# Swapping residues in a nanobody against an exonuclease domain-containing protein

The target is an exonuclease domain-containing protein from Pseudomonadota.

Target sequence: MHDGTDVERKDTPIIIDVEASGFGRGSYPIEIGIVLADASRHCFLIAPARRWTHWDPDAEQVHGISRELLVRHGRSVQDVAWRLNQLLRNRTAYSDAWAFDMSWVGKLFDAAGIEQTFRIADIADLIDAGQLERWQATKDAVTESLGLQRHRASGDARILQETWRTFRSQVAATS

Starting nanobody: QVQLVESGGGLVQPGRSLRLSCAASGYNFRGYIRAWYRQAPGKQRELVASIGYDGTAIYADSVKGRFTISRDNGKNTVYLQMNSLKPEDTAVYYCNVQGLGYWGQGTQVTVSS

Predicted starting complex, target first:
């Protein structure tokens, strides 16, 4: 059931999620996942730029992506930056690790030499403080329900968007 | 059972300092970004600071140079040292584990003469 008789102000957020070589000062993005408002998923492995030499083996244990895989199969920083601009031009993508994701995406565009044409915003902006416990419970349930491999950017982005969609349907049902 | 418990809030005069702590239990968050947010009355919750596993930190412009986020992975705890407090720092402060969506209940900080 859709309440399409209302002036539509409820848009499904576009989600961005970033995996990185680690958290160190020289860290860089290695995988970016996007879930658009229509739930389509886009995932980009990123070949390290020439000066990107940081590598945290502990991070590799979590995300499962070797540096060798990125070198062999990753897209160039220029290609990924261009594709992100094509997907997201003049839009806002939401992140649940906002400051670090902004920093890692900034490093991508700096290395590519291309201007970023979209915004990254904090998904916390969409979650009322009085509802944080319910948000967390919803995310746990969605994560279990989807059964996706964690710590891969497109899967994590899908979990977040589905969490928002489920969370919003619960709020809407009570109004 | 995951819990994040903030402590260290209170009422202080402008120019003074407070140190907030967020102890986590039920899961080891060593590999995750830890963060502090705040929400002032009538305003939207905003990110104050976030910190990666290695201590790399990012700050909101409004707190740079006055606030320091740090973490002790052995204690599964994140801290916020708040110096040179101003009335505009008055808010409920929440800790958060980014990527997993865990939040504490918040601790009140009031800066008033």
């Amino acid at each position: 059931m859709h309440d399409g008789t209302d002036v539509e102000r409820k848009d499904t957020p576009i989600i961005i999620d970033v995996e990185a070589s680690g958290f160190g000062r020289g860290s860089y993005p290695i995988e970016i996942g996007i879930v658009l408002a229509d739930a389509s998923r886009h995932c980009f492995l990123i070949a390290p730029a020439r000066r990107w030499t940081h590598w945290d083996p502990d991070a590799e244990q979590v995300h499962g992506i070797s540096r060798e895989l990125l070198v062999r199969h990753g897209r160039s920083v220029q290609d990924v930056a261009w594709r992100l601009n094509q997907l997201l031009r003049n839009r806002t993508a939401y992140s649940d690790a906002w400051a670090f994701d902004m920093s890692w995406v900034g490093k991508l565009f700096d290395a590519a030499g291309i201007e970023q044409t979209f915004r990254i915003a904090d998904i916390a902006d969409l979650i009322d403080a009085g509802q944080l416990e319910r948000w967390q419970a919803t995310k746990d349930a969605v994560t279990e329900s989807l059964g996706l491999q964690r710590h891969r950017a497109s899967g994590d982005a899908r979990i977040l968007q589905e969490t928002w969609r489920t969370f919003r349907s619960q709020v809407a049902a009570t109004s | 059972q995951v819990q994040l418990v903030e402590s260290g809030g209170g009422l202080v005069q402008p120019g003074r300092s407070l140190r907030l702590s967020c102890a986590a239990s039920g899961y080891n968050f060593r590999g995750y970004i830890r963060a502090w947010y705040r929400q002032a009355p009538g305003k939207q919750r905003e990110l104050v600071a976030s910190i990666g596993y290695d201590g790399t930190a990012i700050y909101a412009d409004s707190v740079k140079g006055r606030f320091t986020i740090s973490r002790d992975n052995g204690k599964n705890t994140v801290y916020l040292q708040m110096n040179s407090l101003k009335p505009e720092d008055t808010a409920v402060y929440y800790c958060n584990v980014q990527g997993l969506g865990y939040w504490g209940q918040g601790t009140q900080v009031t800066v008033s003469s």

Every structure and binding outcome here is computed rather than measured.

## I51P

The binder's I51, in CDR2, only grazes target F100. Does I51P improve or worsen predicted binding relative to the parent, the best design so far?

Prediction: Worsens it, so the starting design remains the parent. Proline makes no lasting contact with the target, and the nanobody settles into a different pose. Since isoleucine contributes little directly, the cost may come from proline distorting the backbone that positions CDR2.

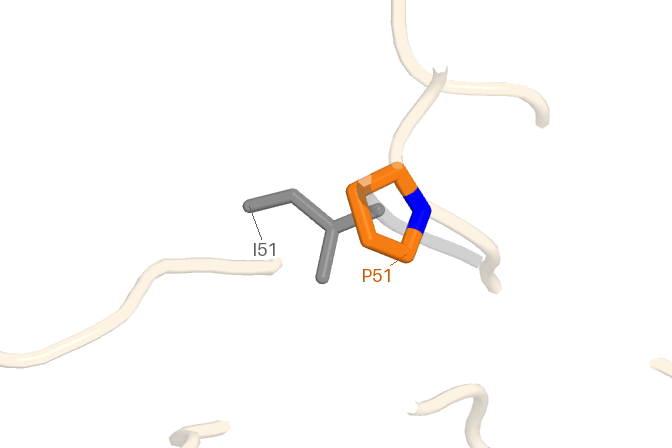
I51P, with the old binder laid onto the new pose, the old side chain gray and the new one orange; target residues, blue in close-ups, are too distant to be drawn. Dashes in these pictures mark polar contacts in a single prediction; the text follows the consensus of the predictions, so the two can differ.

## Y102D

In CDR3, the binder's Y102 rests against target Q136. Is the Y102D variant expected to bind more tightly or more loosely than the parent?

Prediction: Far more loosely. The variant has no reliable placement on the target. Aspartate is short and charged, and probably cannot replace the broad surface that the tyrosine ring offers.

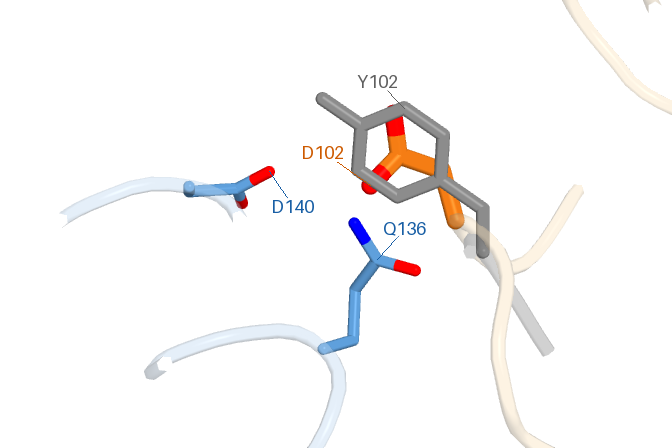
Y102D beside target Q136 and D140.

## I58A

The binder's I58, in CDR2, lies against target A99 and F100. With I58A, is modelled binding tightened or loosened?

Prediction: Greatly loosened, by the look of it. No convincing bound arrangement emerges. Alanine keeps only a methyl group, likely too little to reproduce isoleucine's fit against this nonpolar patch.

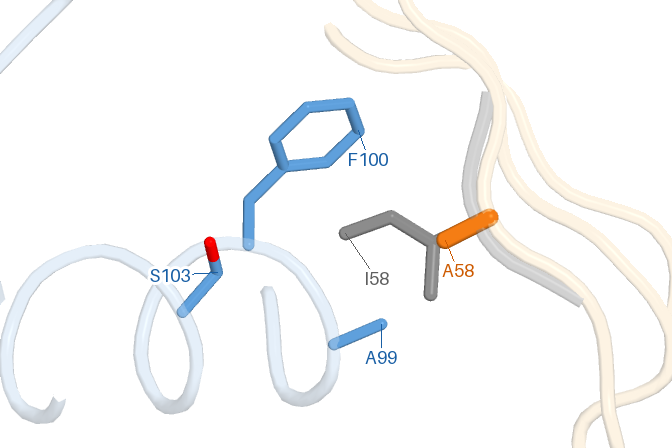
I58A laid onto the parent's pose, with target A99, F100 and S103.

## Y102S

Y102S puts serine in place of the binder's CDR3 tyrosine, which leans on target Q136. Should we expect a downgrade from the parent?

Prediction: Yes, a large one, and the position of the nanobody becomes uncertain. Neutral serine fares badly just as aspartate does, which points to the missing ring as the shared problem. Keeping a hydroxyl is apparently not enough.

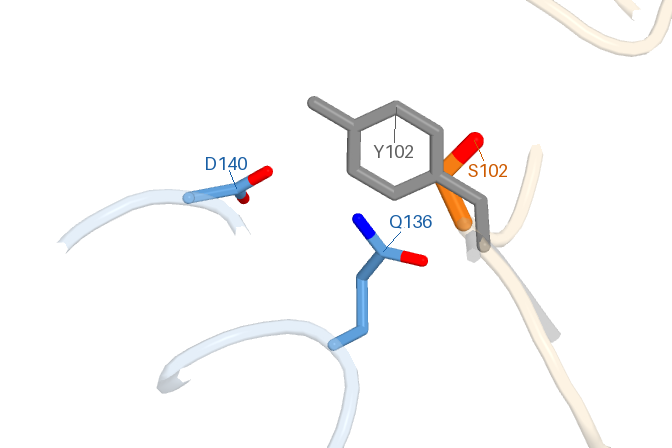
Y102S beside target Q136 and D140.

## I58L

I58L exchanges the binder's CDR2 isoleucine, in contact with target A99 and F100, for its isomer. Does this improve or worsen predicted binding?

Prediction: Worsens it sharply, leaving no dependable model of the complex. Leucine matches isoleucine in size and oiliness but branches one carbon farther from the backbone. Together with I58A, this suggests that the position depends on a particular shape.

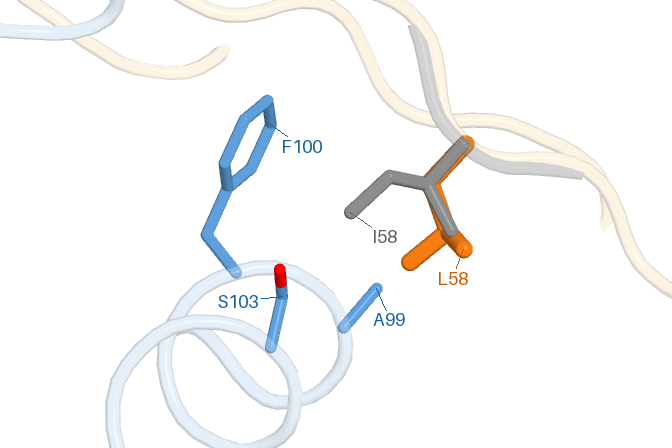
I58L laid onto the parent's pose, with target A99, F100 and S103.

## Y32L

The binder's Y32, in CDR1, brushes target H151. Relative to the parent, is Y32L modelled as a tighter or a looser binder?

Prediction: Much looser. The variant cannot be placed with confidence. So faint a contact does not explain so large a loss, though the aromatic ring may help hold CDR1 in shape.

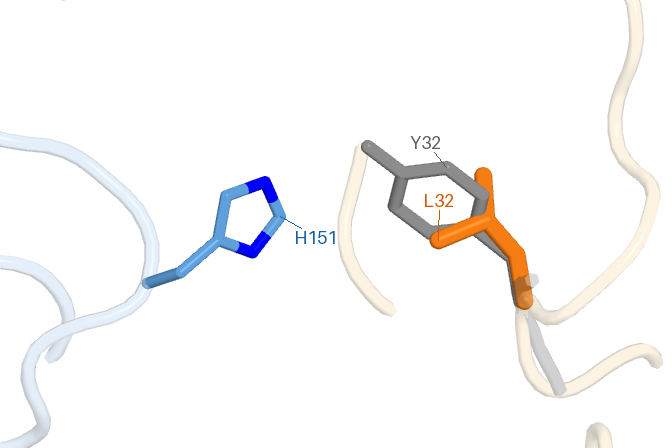
Y32L laid onto the parent's pose, near target H151.

## I33Y

Also in CDR1, the binder's I33 nestles against target F23 and F100. With I33Y, is computed binding tightened or loosened?

Prediction: Loosened a great deal, it seems, with no trustworthy pose. Aromatic rings often pair well, but they need room. Tyrosine is longer than isoleucine and has a polar tip, so it may crowd these phenylalanines.

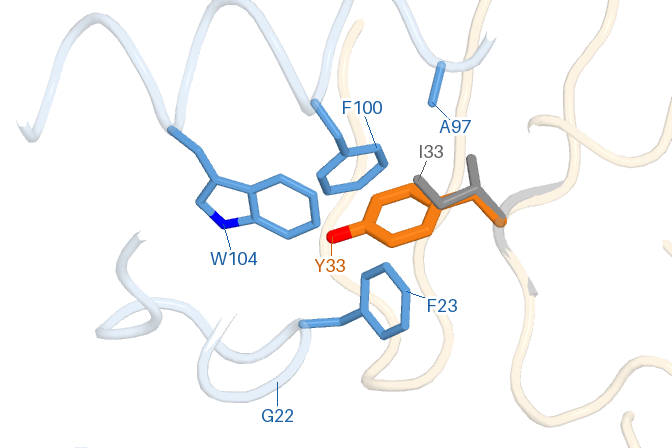
I33Y laid onto the parent's pose, among target G22, F23, A97, F100 and W104.

## G101Q

The binder's G101, in CDR3, lightly contacts W135, Q136 and K139 on a target helix. Should G101Q be considered a predicted downgrade?

Prediction: Yes, a steep one. How the variant would sit on the target is unresolved. Glycine allows close approach and unusual backbone angles, and adding a side chain could interfere with either.

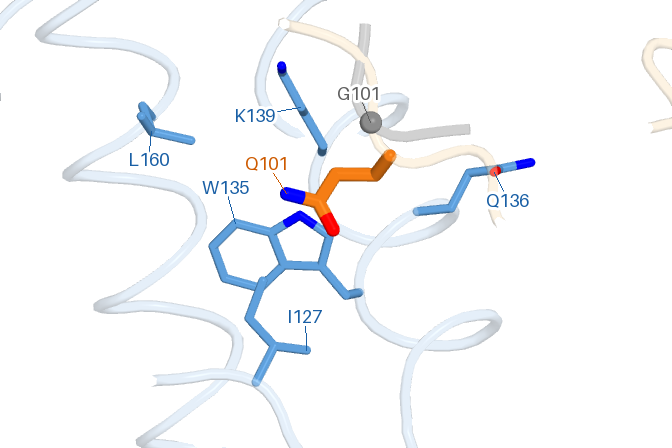
G101Q laid onto the parent's pose, with target residues including W135, Q136 and K139.

## Q98K

The binder's Q98, in CDR3, sits against A97 in a target loop. Does Q98K improve or worsen modelled binding?

Prediction: Worsens it greatly, and no well-defined complex results. Lysine might seem a partner for the neighbouring target D96, but opposite charges need suitable geometry to pair. Glutamine's length and neutral amide probably fit this spot better.

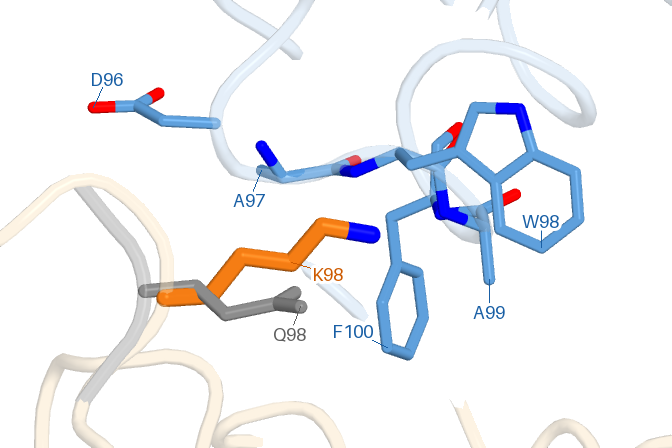
Q98K laid onto the parent's pose, alongside target D96 through F100.

## G101L

G101L places leucine where the binder's CDR3 glycine skims target W135, Q136 and K139. Is this variant expected to be a tighter or a looser binder than the parent?

Prediction: Far looser, with no credible docking arrangement. Polar glutamine and nonpolar leucine both do poorly here, so limited space or backbone geometry is a likelier cause than polarity.

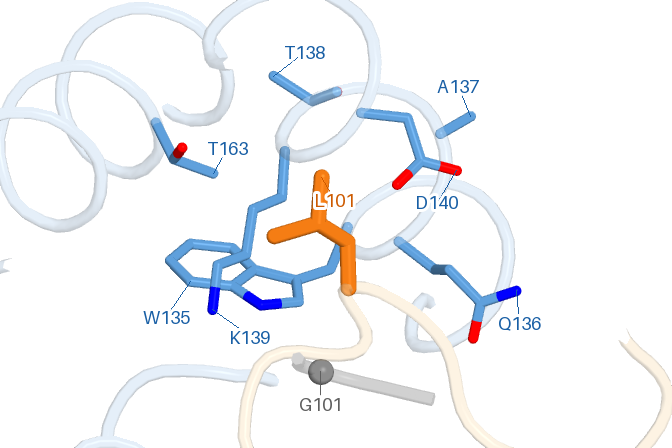
G101L laid onto the parent's pose, with target W135 through D140 and T163.

## F29L

The binder's F29, in CDR1, has no consistent contact with the target. With F29L, is predicted binding tightened or loosened?

Prediction: Tightened, by the look of it, and F29L becomes the parent. Leucine likewise makes no regular target contact, while a hydrogen bond between the backbones of binder G99 and target D96 disappears. The contacts do not explain the gain. Position 29 often points into a nanobody's own fold, so a smaller residue might adjust how CDR1 sits.

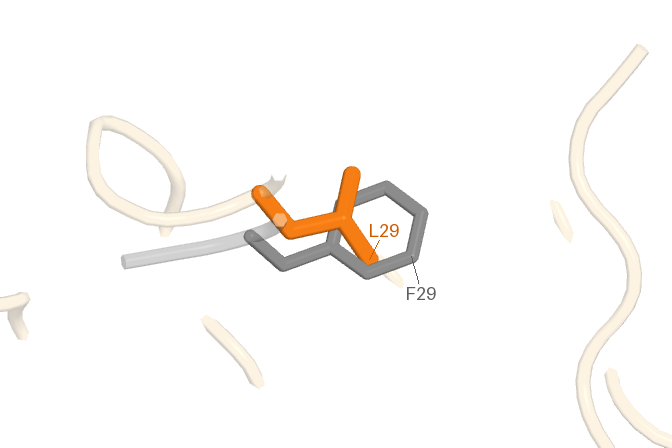
F29L, with no target residue near enough to be drawn.

## G99A

In the F29L parent, the backbone of binder G99, in CDR3, hydrogen-bonds to target D96, K139 and R150. Should we expect G99A to be a downgrade?

Prediction: Yes, a severe one, and the parent keeps its glycine. The variant finds no assured position on the target. Alanine has the same backbone groups, but even its methyl may push them out of line with their partners.

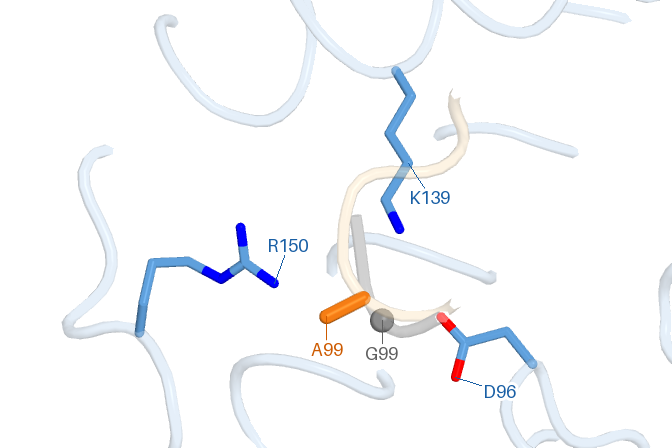
G99A laid onto the parent's pose, with target D96, K139 and R150.

## G31F

The binder's G31, in CDR1, makes no sustained contact with the target. Does G31F improve or worsen computed binding?

Prediction: Improves it, making F29L+G31F the parent. The new ring lies against D58 and V62 on a target helix. It likely helps by covering surface that glycine cannot reach, with valine a natural nonpolar partner.

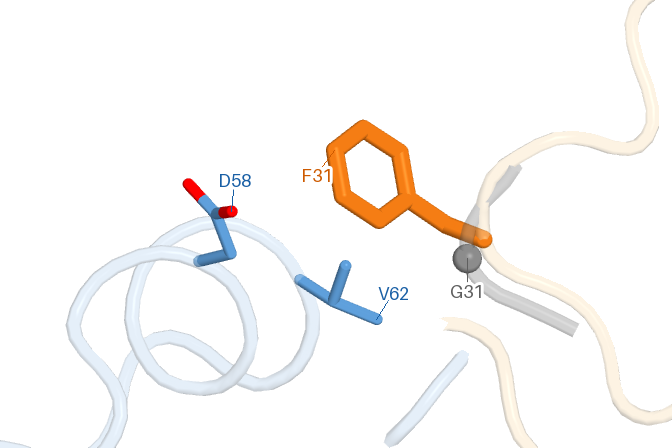
G31F beside target D58 and V62.

## Q98N

In the F29L+G31F parent, the binder's CDR3 residue Q98 contacts target D96 and A97. Is Q98N modelled as a tighter or a looser binder?

Prediction: Much looser, and the swap is dropped. Its binding geometry is uncertain. Asparagine keeps the amide but is one carbon shorter. With the longer lysine also doing badly, glutamine's reach appears to matter.

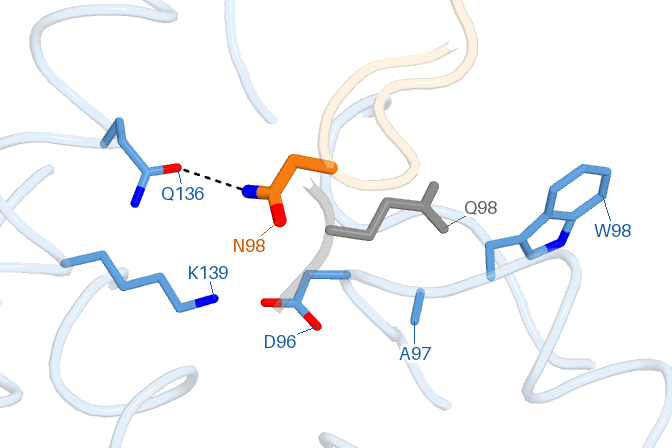
Q98N with target D96, A97, W98, Q136 and K139.

## I58P

I58P introduces proline where the binder's CDR2 isoleucine meets target A99 and F100. Is predicted binding tightened or loosened?

Prediction: Loosened by a wide margin, so the parent stands. Proline still touches both residues, but the contacts around it shift. Binder S50 loses target F100, and binder T56 moves its packing from target G24 to F100. Binder Y53 gains a hydrogen bond to target D56, and binder D54 gains one to the backbone of target G24.

These additions do not make up the loss. As with alanine and leucine, the likely problem is giving up isoleucine's fit, here perhaps compounded by a constrained backbone.

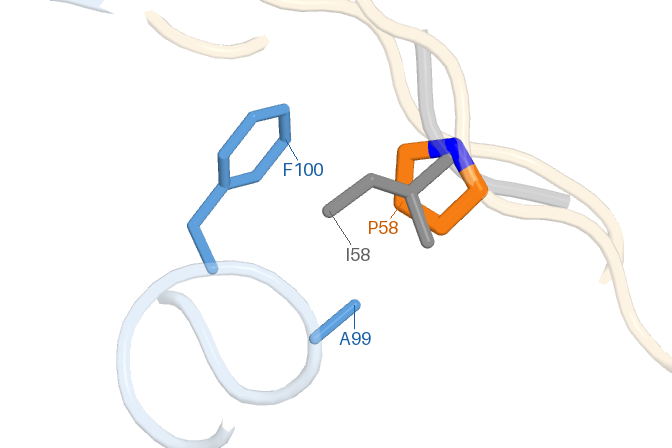
I58P beside target A99 and F100.

## F29L+G31F

The best design overall carries F29L+G31F. Its interface is modelled with confidence, and it is predicted to bind far better than the starting nanobody.

Final sequence: QVQLVESGGGLVQPGRSLRLSCAASGYNLRFYIRAWYRQAPGKQRELVASIGYDGTAIYADSVKGRFTISRDNGKNTVYLQMNSLKPEDTAVYYCNVQGLGYWGQGTQVTVSS

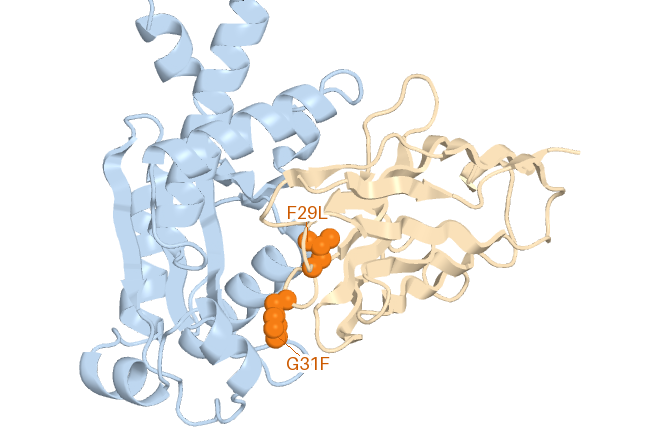
The whole final complex, with the target pale blue, the binder pale orange and the side chains changed by F29L+G31F as orange spheres.

## What this target wants from a binder

The predictions favor closely fitting nonpolar side chains around target F23, A99 and F100. Isoleucine is preferred at binder positions 33 and 58 over every replacement tried, even leucine at 58. In CDR1, they also favor phenylalanine at 31 against target D58 and V62, tyrosine at 32 against target H151, and leucine at 29, whose benefit seems indirect.

In the binder's CDR3, they favor glutamine at 98 against target D96 and A97, and glycine at 99 and 101, with the backbone of 99 hydrogen-bonding to target K139. Position 102 suits tyrosine, which in the final design rests on target Q136 and D140 and hydrogen-bonds to the latter.

The binder's framework also carries part of the modelled interface, although no swap tests it. Its Y37 hydrogen-bonds to target D122, its Q44 and R45 bond to the target backbone, its L47 meets target W98, and its Y94 and W103 cover target L132.

The predictions argue against proline at binder positions 51 and 58, side chains on these CDR3 glycines, a longer or shorter residue at 98, and removing the rings at 32 and 102. Both favored swaps fall at CDR1 positions that previously lack steady target contact, so the approach they support is to preserve the existing fit and extend it from the edge.